Researcher: The target is a peptidyl-prolyl cis-trans isomerase from Chitinophaga caeni, possibly a single domain of it.

Target sequence: MGMKRFVYLLLTVCLCATACKKEESGLYDSPAQASDYEAEIKAYIAKHDIKDVERDPSGIYYKIINPGTGQDAEVIGPDDIPTINFTLTSLDGEKVLNSSNGIPTNFNGRPLKDHIAGWQLGLRKIKKGGIIWLFIPPQYAFGDAGISGLVPANTALFSELKLIDF

Starting binder: SLQKILQKLYKIIFHFSIQELEELEKDLQQMIKKYKKKLKKAKNDKEKEERIKAIIKILNMIELYVFFLLLHKKQQQQ

Here is the predicted structure of the unmutated complex.
Amino acid sequence: MGMKRFVYLLLTVCLCATACKKEESGLYDSPAQASDYEAEIKAYIAKHDIKDVERDPSGIYYKIINPGTGQDAEVIGPDDIPTINFTLTSLDGEKVLNSSNGIPTNFNGRPLKDHIAGWQLGLRKIKKGGIIWLFIPPQYAFGDAGISGLVPANTALFSELKLIDF
Amino acid sequence: SLQKILQKLYKIIFHFSIQELEELEKDLQQMIKKYKKKLKKAKNDKEKEERIKAIIKILNMIELYVFFLLLHKKQQQQ
Repeated sequence: MGMKRFVYLLLTVCLCATACKKEESGLYDSPAQASDYEAEIKAYIAKHDIKDVERDPSGIYYKIINPGTGQDAEVIGPDDIPTINFTLTSLDGEKVLNSSNGIPTNFNGRPLKDHIAGWQLGLRKIKKGGIIWLFIPPQYAFGDAGISGLVPANTALFSELKLIDF
Repeated sequence: SLQKILQKLYKIIFHFSIQELEELEKDLQQMIKKYKKKLKKAKNDKEKEERIKAIIKILNMIELYVFFLLLHKKQQQQ
């Protein structure tokens, strides 16, 4: 089969294109305004009668379920590797798109700075042992492209994150 | 465009077996390590540093996709 070789060829082309680009700073295009999804997020919150949801200036909405422990507990830094339990649910249709299903993962040693922006913001609002609910416009998740077969394009997300360790 | 190439890549990878995805994930992790070492060596060259950072960012995005896909497919086996 040539499909595996074709994938590595495409990957090579992708890396070469990236190395030659001067103008593009990110792979998620300049976001449509996060405000384009604010009404959808507020409707989801109201539908489920979720109290005490806060708004970050970015347009991400959140609720700290458990702030975590420790008087001197550190906030996770960009180079730290979070171990989490997570869910990803679409606001549209309320489908669970992906989940750790209660089995903590560190995403093969992925540092915080390499996660989607909504998770970077959310995990920095809680300490070790904390639990946060996030209502994420697609600009801070998988954007207008989505991830083929897993997350549709332009999908606002609900995500529950449990920060087990870092 | 880069975005079109990535989406084409994802569509093909979506149909990989779990074994093929695990091999790809391992290769991606090795590539990321290689470019992180190159980044350290490029400290004094801002243009090279920025190009290497962009490459690492792309590799991290593809590896994240493969990770989510593996998790999805393994859960479907149960």

Structures and outcomes here are all computed, not measured: each change in binding is read from how a structure prediction model scores that variant's interface. The first step puts histidine in place of Phe68, on the binder's helix 3. How does it fare?

Modeller: Predicted binding is unchanged, so the starting design remains the running best. Phe68 sits among the target's Phe86, Leu88, Asn98, Phe107, Trp119 and Phe142, and its backbone hydrogen-bonds to Asn98. His68 keeps that backbone bond, adds a side-chain hydrogen bond to Asn98, and still touches Phe86, Phe107 and Phe142, but loses Leu88 and Trp119. Perhaps the new polar contact offsets the lost greasy ones.

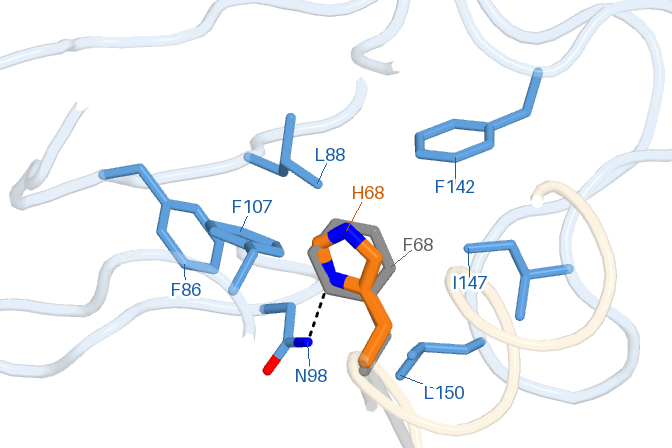
Histidine in place of Phe68, with the old side chain in gray, the new one in orange and the target's Phe86, Leu88, Asn98, Phe107, Phe142, Ile147 and Leu150 in blue. The close-ups each come from a single predicted structure, whose polar contacts are dashed; the discussion ignores those that don't recur across predictions.

Researcher: Next door, step 2 tries asparagine in place of Phe67. What happens?

Modeller: The swap is predicted to be severely damaging, and it is dropped. Phe67 lies against the target's Thr105, Phe107 and Asn108. Asn67 still touches Phe107 and hydrogen-bonds to its backbone, but its contacts with Thr105 and Asn108 are gone. A likely reason is that a small polar side chain can't replace the broad greasy surface of a phenyl ring, even with a hydrogen bond in return.

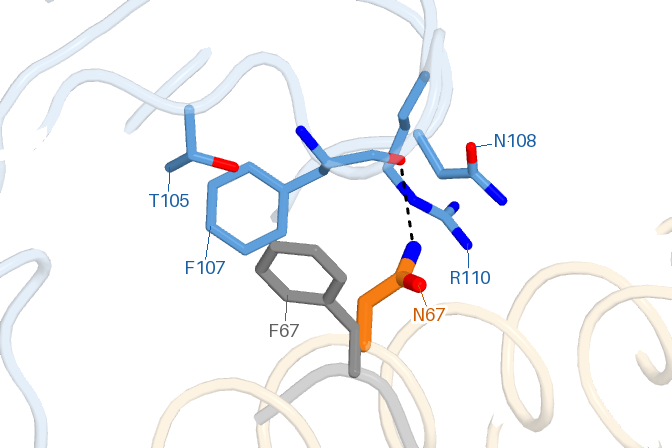
Asparagine in place of Phe67, with the target's Thr105, Phe107, Asn108 and Arg110.

Researcher: Step 3 makes a pair of swaps on helix 3: proline in place of Asn60 and glutamate in place of Gln75. Does the pair help?

Modeller: No, predicted affinity is much lower, and neither swap is kept. Asn60 hydrogen-bonds to the target's Asp114 through its side chain and to Arg110 through its backbone. Pro60 keeps the backbone bond but loses the one to Asp114. Gln75 hydrogen-bonds to Asn101 and to the backbone of Ser99; Glu75 makes neither bond and only grazes Asn101. Proline is known to disrupt helices, so it is a natural suspect, but the swaps came together and the blame can't be divided.

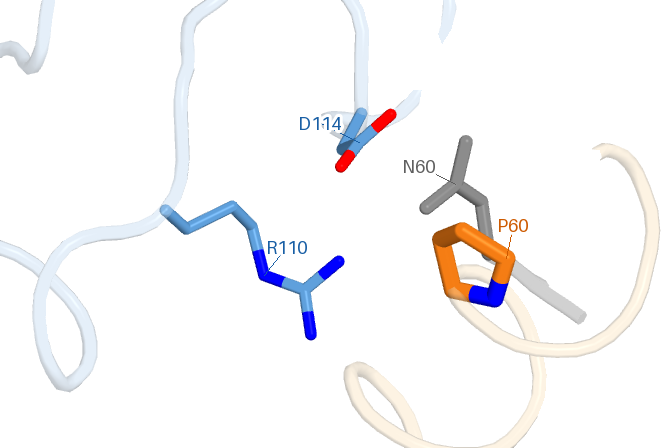
Proline in place of Asn60, with the target's Arg110 and Asp114.

Researcher: Step 4 moves to helix 1, with methionine in place of Phe14. Is the ring needed there?

Modeller: Apparently not: the swap is predicted to be tolerated, with no gain, and the running best stands. Phe14 rests on the target's Gly149, and Met14 rests on Gly149 and Ser148. Some contacts elsewhere on the binder fade, including Gln3 with Ala145. Both side chains are large and greasy, which may be all this spot asks for.

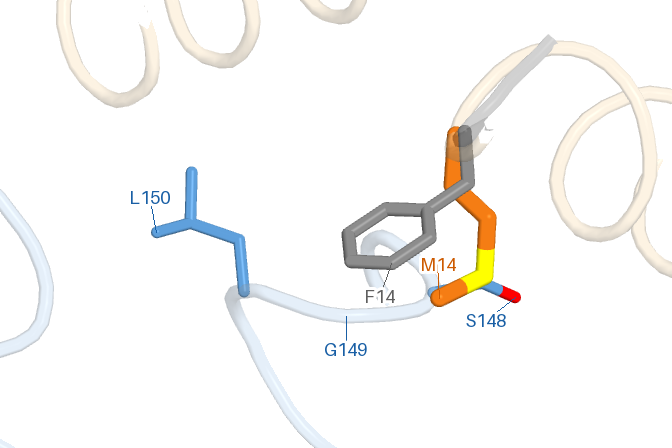
Methionine in place of Phe14, with the target's Ser148, Gly149 and Leu150.

Researcher: Step 5 reverses a charge on helix 2: lysine in place of Glu25. What does the model say?

Modeller: Predicted binding is reduced, so Glu25 stays. Glu25 hydrogen-bonds to the target's Asn108, whereas Lys25 scarcely reaches that residue. The loss of this polar contact is the simplest explanation, though only an inference.

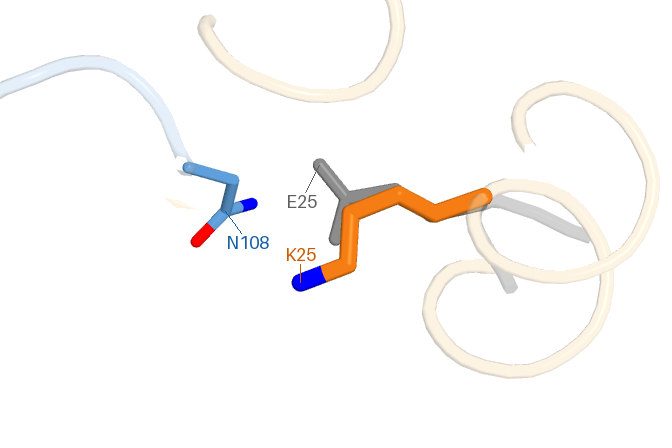
Lysine in place of Glu25, with the target's Asn108.

Researcher: Step 6 goes the other way on charge, near the start of helix 1: glutamate in place of Gln3. Does that matter?

Modeller: Predicted affinity neither rises nor falls, and the running best keeps Gln3. Gln3 touches the target's Ala145. Glu3 loses that contact and sits close to Asp144, which is also negative. That would normally be unfavorable, so perhaps this edge of the interface carries little weight.

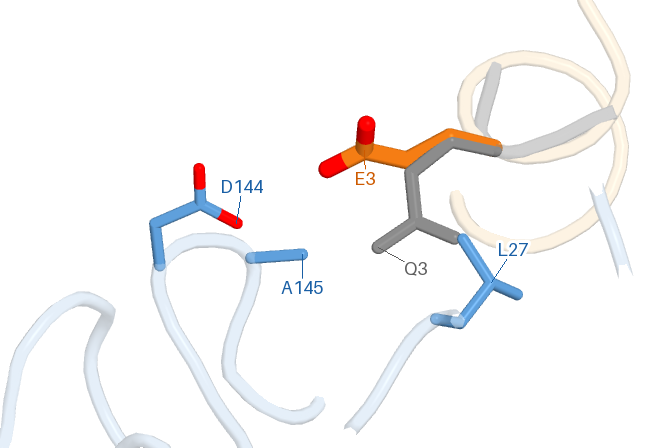
Glutamate in place of Gln3, with the target's Leu27, Asp144 and Ala145.

Researcher: Step 7 returns to position 75, this time with aspartate in place of Gln75 and nothing else changed. Any difference?

Modeller: None to speak of: the swap is predicted to be tolerated, and Gln75 is retained. Asp75 gives up the hydrogen bond to the backbone of the target's Ser99 but keeps the one to Asn101. Holding on to Asn101 may be enough here. Aspartate isn't glutamate, though, so this doesn't settle how much Glu75 contributed in step 3.

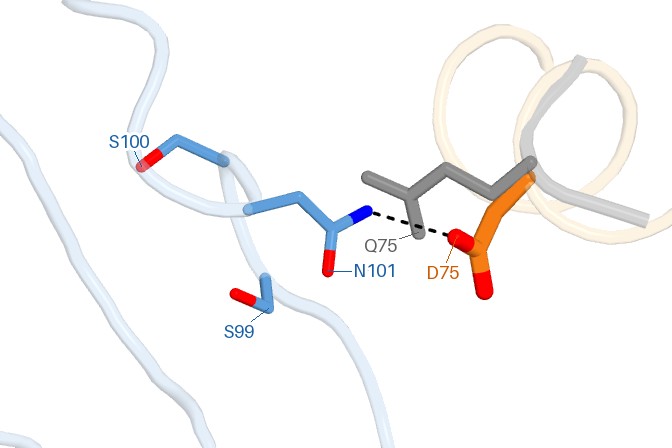
Aspartate in place of Gln75, with the target's Ser99, Ser100 and Asn101.

Researcher: Step 8 is another pair: histidine in place of Phe16, in the loop after helix 1, and valine in place of Ala54, on helix 3. Where does that lead?

Modeller: Predicted affinity is higher, and both swaps are carried forward in a new running best. Phe16 covers the target's Met3, Lys4 and Val7, while His16 touches only Met3. Ala54 hardly meets Thr18, while Val54 packs against Thr18 and Glu24. Elsewhere, the binder's Asp27 gains a salt bridge with the target's Lys4. Valine's extra bulk could plausibly fill space that alanine leaves open, but no variant separates the two swaps, so neither can claim the gain.

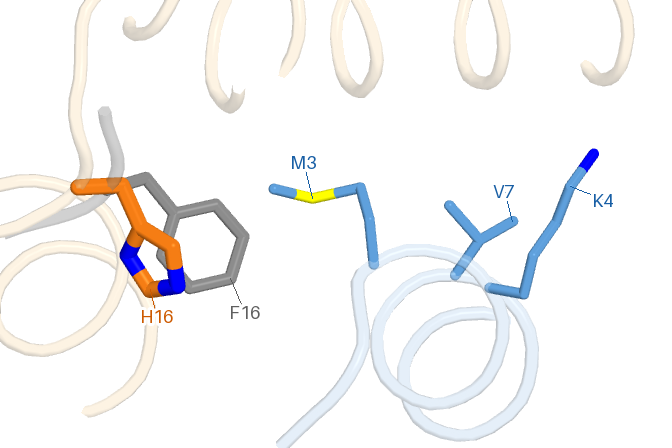
Histidine in place of Phe16, with the target's Met3, Lys4 and Val7.

Researcher: From that new running best, step 9 puts histidine in place of Gln29, on helix 2. Better or worse?

Modeller: The swap is predicted to be advantageous, so His29 joins the running best. Gln29 and His29 both pack against the target's Asn108, so the direct contact doesn't account for the gain. Around it, Glu25 now packs on Asn108 as well as hydrogen-bonding to it, and Gln7 gains a hydrogen bond to the backbone of Ser148. Histidine's flat aromatic ring may simply suit this polar neighbor better than glutamine's flexible chain.

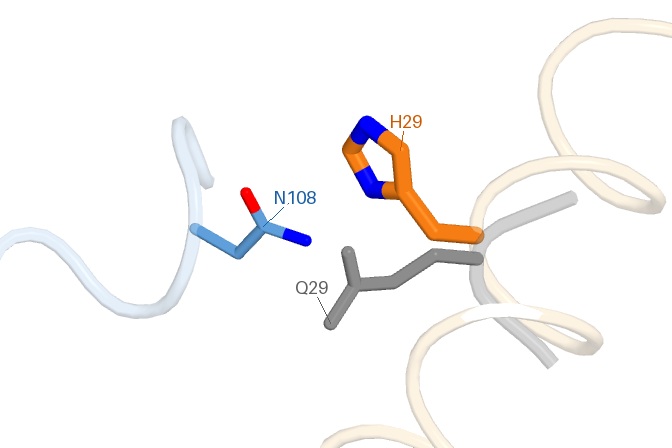
Histidine in place of Gln29, with the target's Asn108.

Researcher: Step 10 combines lysine in place of Glu23, on helix 2, with alanine in place of Leu71, on helix 3. How does the pair do?

Modeller: Predicted binding is unchanged, and the running best keeps Glu23 and Leu71. Glu23 forms a salt bridge with the target's Lys4, and Lys23 has no steady contact. Leu71 packs on Phe86, while Ala71 only skims Asn98, Ser99 and Asn101. Both losses look costly on paper. Asp27 also pairs with Lys4 in the running best, which might cushion the first, but the contacts don't fully explain the result.

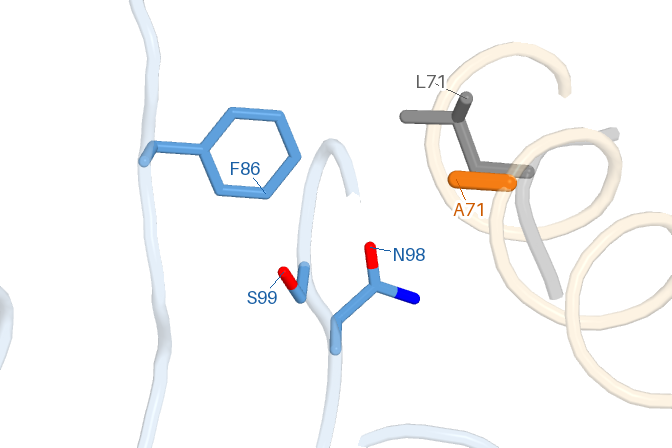
Alanine in place of Leu71, with the target's Phe86, Asn98 and Ser99.

Researcher: Step 11 places histidine in place of Tyr65, on helix 3. Is one ring as good as another here?

Modeller: Not by this prediction: affinity decreases, and Tyr65 stays. Tyr65 packs on the target's Ile147 and Leu150 and hydrogen-bonds to the backbone of Ser148. His65 still reaches Ile147 and picks up Phe142, but it loses Leu150 and hydrogen-bonds to the backbone of Gly146 instead. Histidine's smaller, more polar ring probably covers this greasy patch less well.

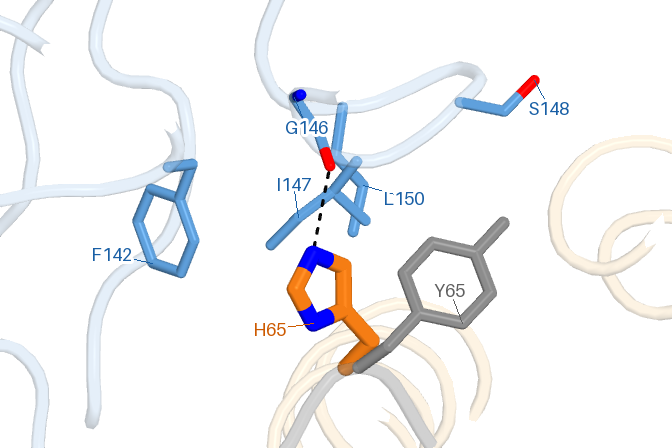
Histidine in place of Tyr65, with the target's Phe142, Gly146, Ile147, Ser148 and Leu150.

Researcher: Step 12 takes a helix 2 residue that has no steady contact with the target: phenylalanine in place of Leu21. Does it matter at all?

Modeller: It does, and a great deal: predicted binding is strongly reduced, and the swap is discarded. Phe21 makes no steady contact with the target either. The changes appear elsewhere, as Gln7 loses its hydrogen bonds to the backbones of the target's Gly146 and Ser148, and Phe14 comes away from Gly149. The bulkier ring may disturb how the binder itself packs, but the listed contacts can't confirm that.

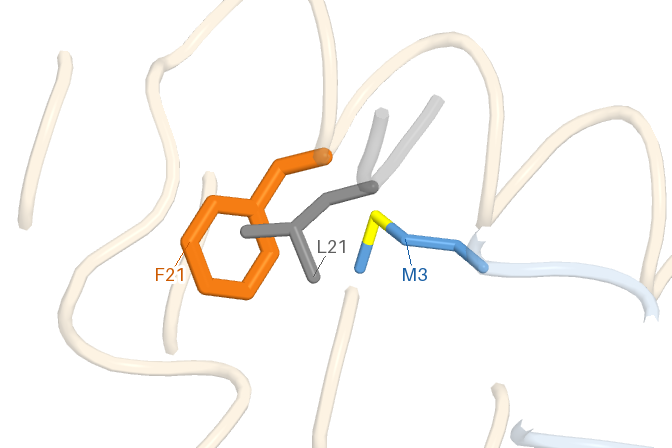
Phenylalanine in place of Leu21, with the target's Met3.

Researcher: Step 13 is a pair again: isoleucine in place of Leu9, on helix 1, and tyrosine in place of Phe67. What comes of it?

Modeller: The pair is predicted to be tolerated, without improvement, so the running best is untouched. Leu9 packs on the target's Leu10, a contact Ile9 doesn't hold. Tyr67 still packs on Phe107 and hydrogen-bonds to Thr105, though it loses Asn108. Set beside Asn67 in step 2, this suggests that an aromatic ring is what position 67 needs, with the caution that Leu9 changed too.

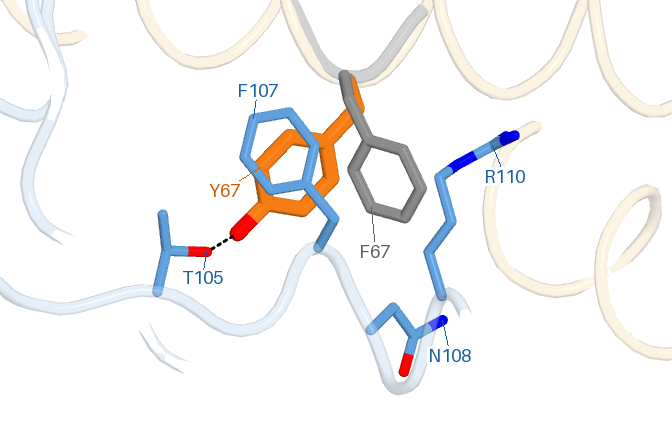
Tyrosine in place of Phe67, with the target's Thr105, Phe107, Asn108 and Arg110.

Researcher: Step 14 tries tyrosine in place of His72, towards the end of helix 3. Does a larger ring gain anything?

Modeller: Nothing visible: predicted affinity stays level, and His72 remains. Both side chains pack on the target's Leu150. Since either ring makes the same contact, the extra size seems to add little.

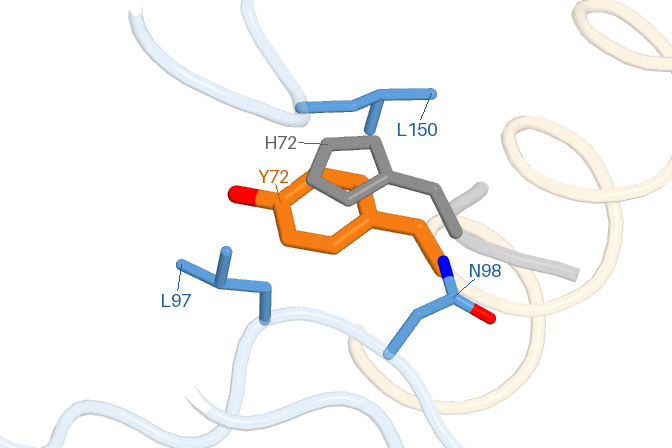
Tyrosine in place of His72, with the target's Leu97, Asn98 and Leu150.

Researcher: Step 15 goes back to position 29, with arginine in place of His29. Does a positive charge suit it?

Modeller: Predicted affinity is lower, and His29 is kept. Arg29 still packs on the target's Asn108, and Asn60 even gains a hydrogen bond to Asp114, so the contacts don't explain the drop. Arginine is longer, charged and not aromatic, which fits the idea that a compact ring is preferred here.

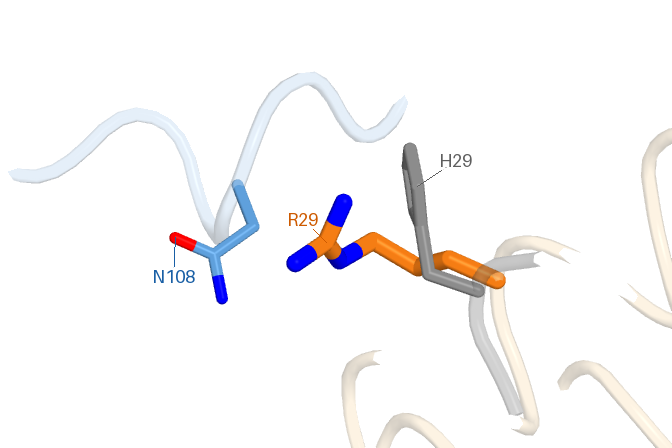
Arginine in place of His29, with the target's Asn108.

Researcher: Which design stands at the end?

Modeller: The one reached at step 9: the starting binder with His16, Val54 and His29. Its predicted binding is far better than the starting design's.

Final design: SLQKILQKLYKIIFHHSIQELEELEKDLHQMIKKYKKKLKKAKNDKEKEERIKVIIKILNMIELYVFFLLLHKKQQQQ

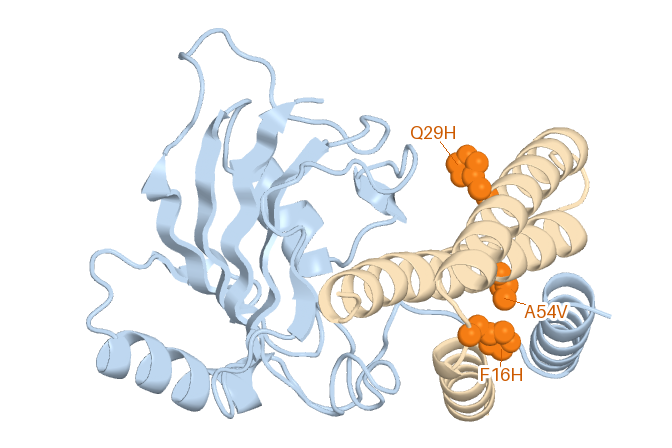
The whole final complex, with the target in pale blue, the binder in pale orange and the side chains that differ from the start as orange spheres.

Researcher: So what does this target want from a binder?

Modeller: The predictions favor a broad greasy face with polar contacts around it. On helix 3, position 67 favors an aromatic ring against the target's Phe107; asparagine is to be avoided. Position 65 favors tyrosine, which covers Ile147 and Leu150 better than histidine. Position 68 sits in the aromatic pocket around Phe86, Phe107 and Phe142, yet accepts histidine as well as phenylalanine.

On helix 2, position 25 favors glutamate, which can hydrogen-bond to Asn108, over lysine. Position 29, beside the same asparagine, favors histidine over both glutamine and arginine. Leu21 is best left alone: a residue away from the target can still matter.

Some advice has to stay tentative. His16 and Val54 are favored as a pair, with their shares unknown. Proline at position 60 is best avoided, though it was only tried alongside Glu75. Positions 3, 14, 72 and 75 each tolerate the single swaps that left binding level, so they look like poor places to expect large gains from similar changes. The salt bridge between the binder's Glu63 and the target's Arg110 looks sensible in the model, but no step tests it.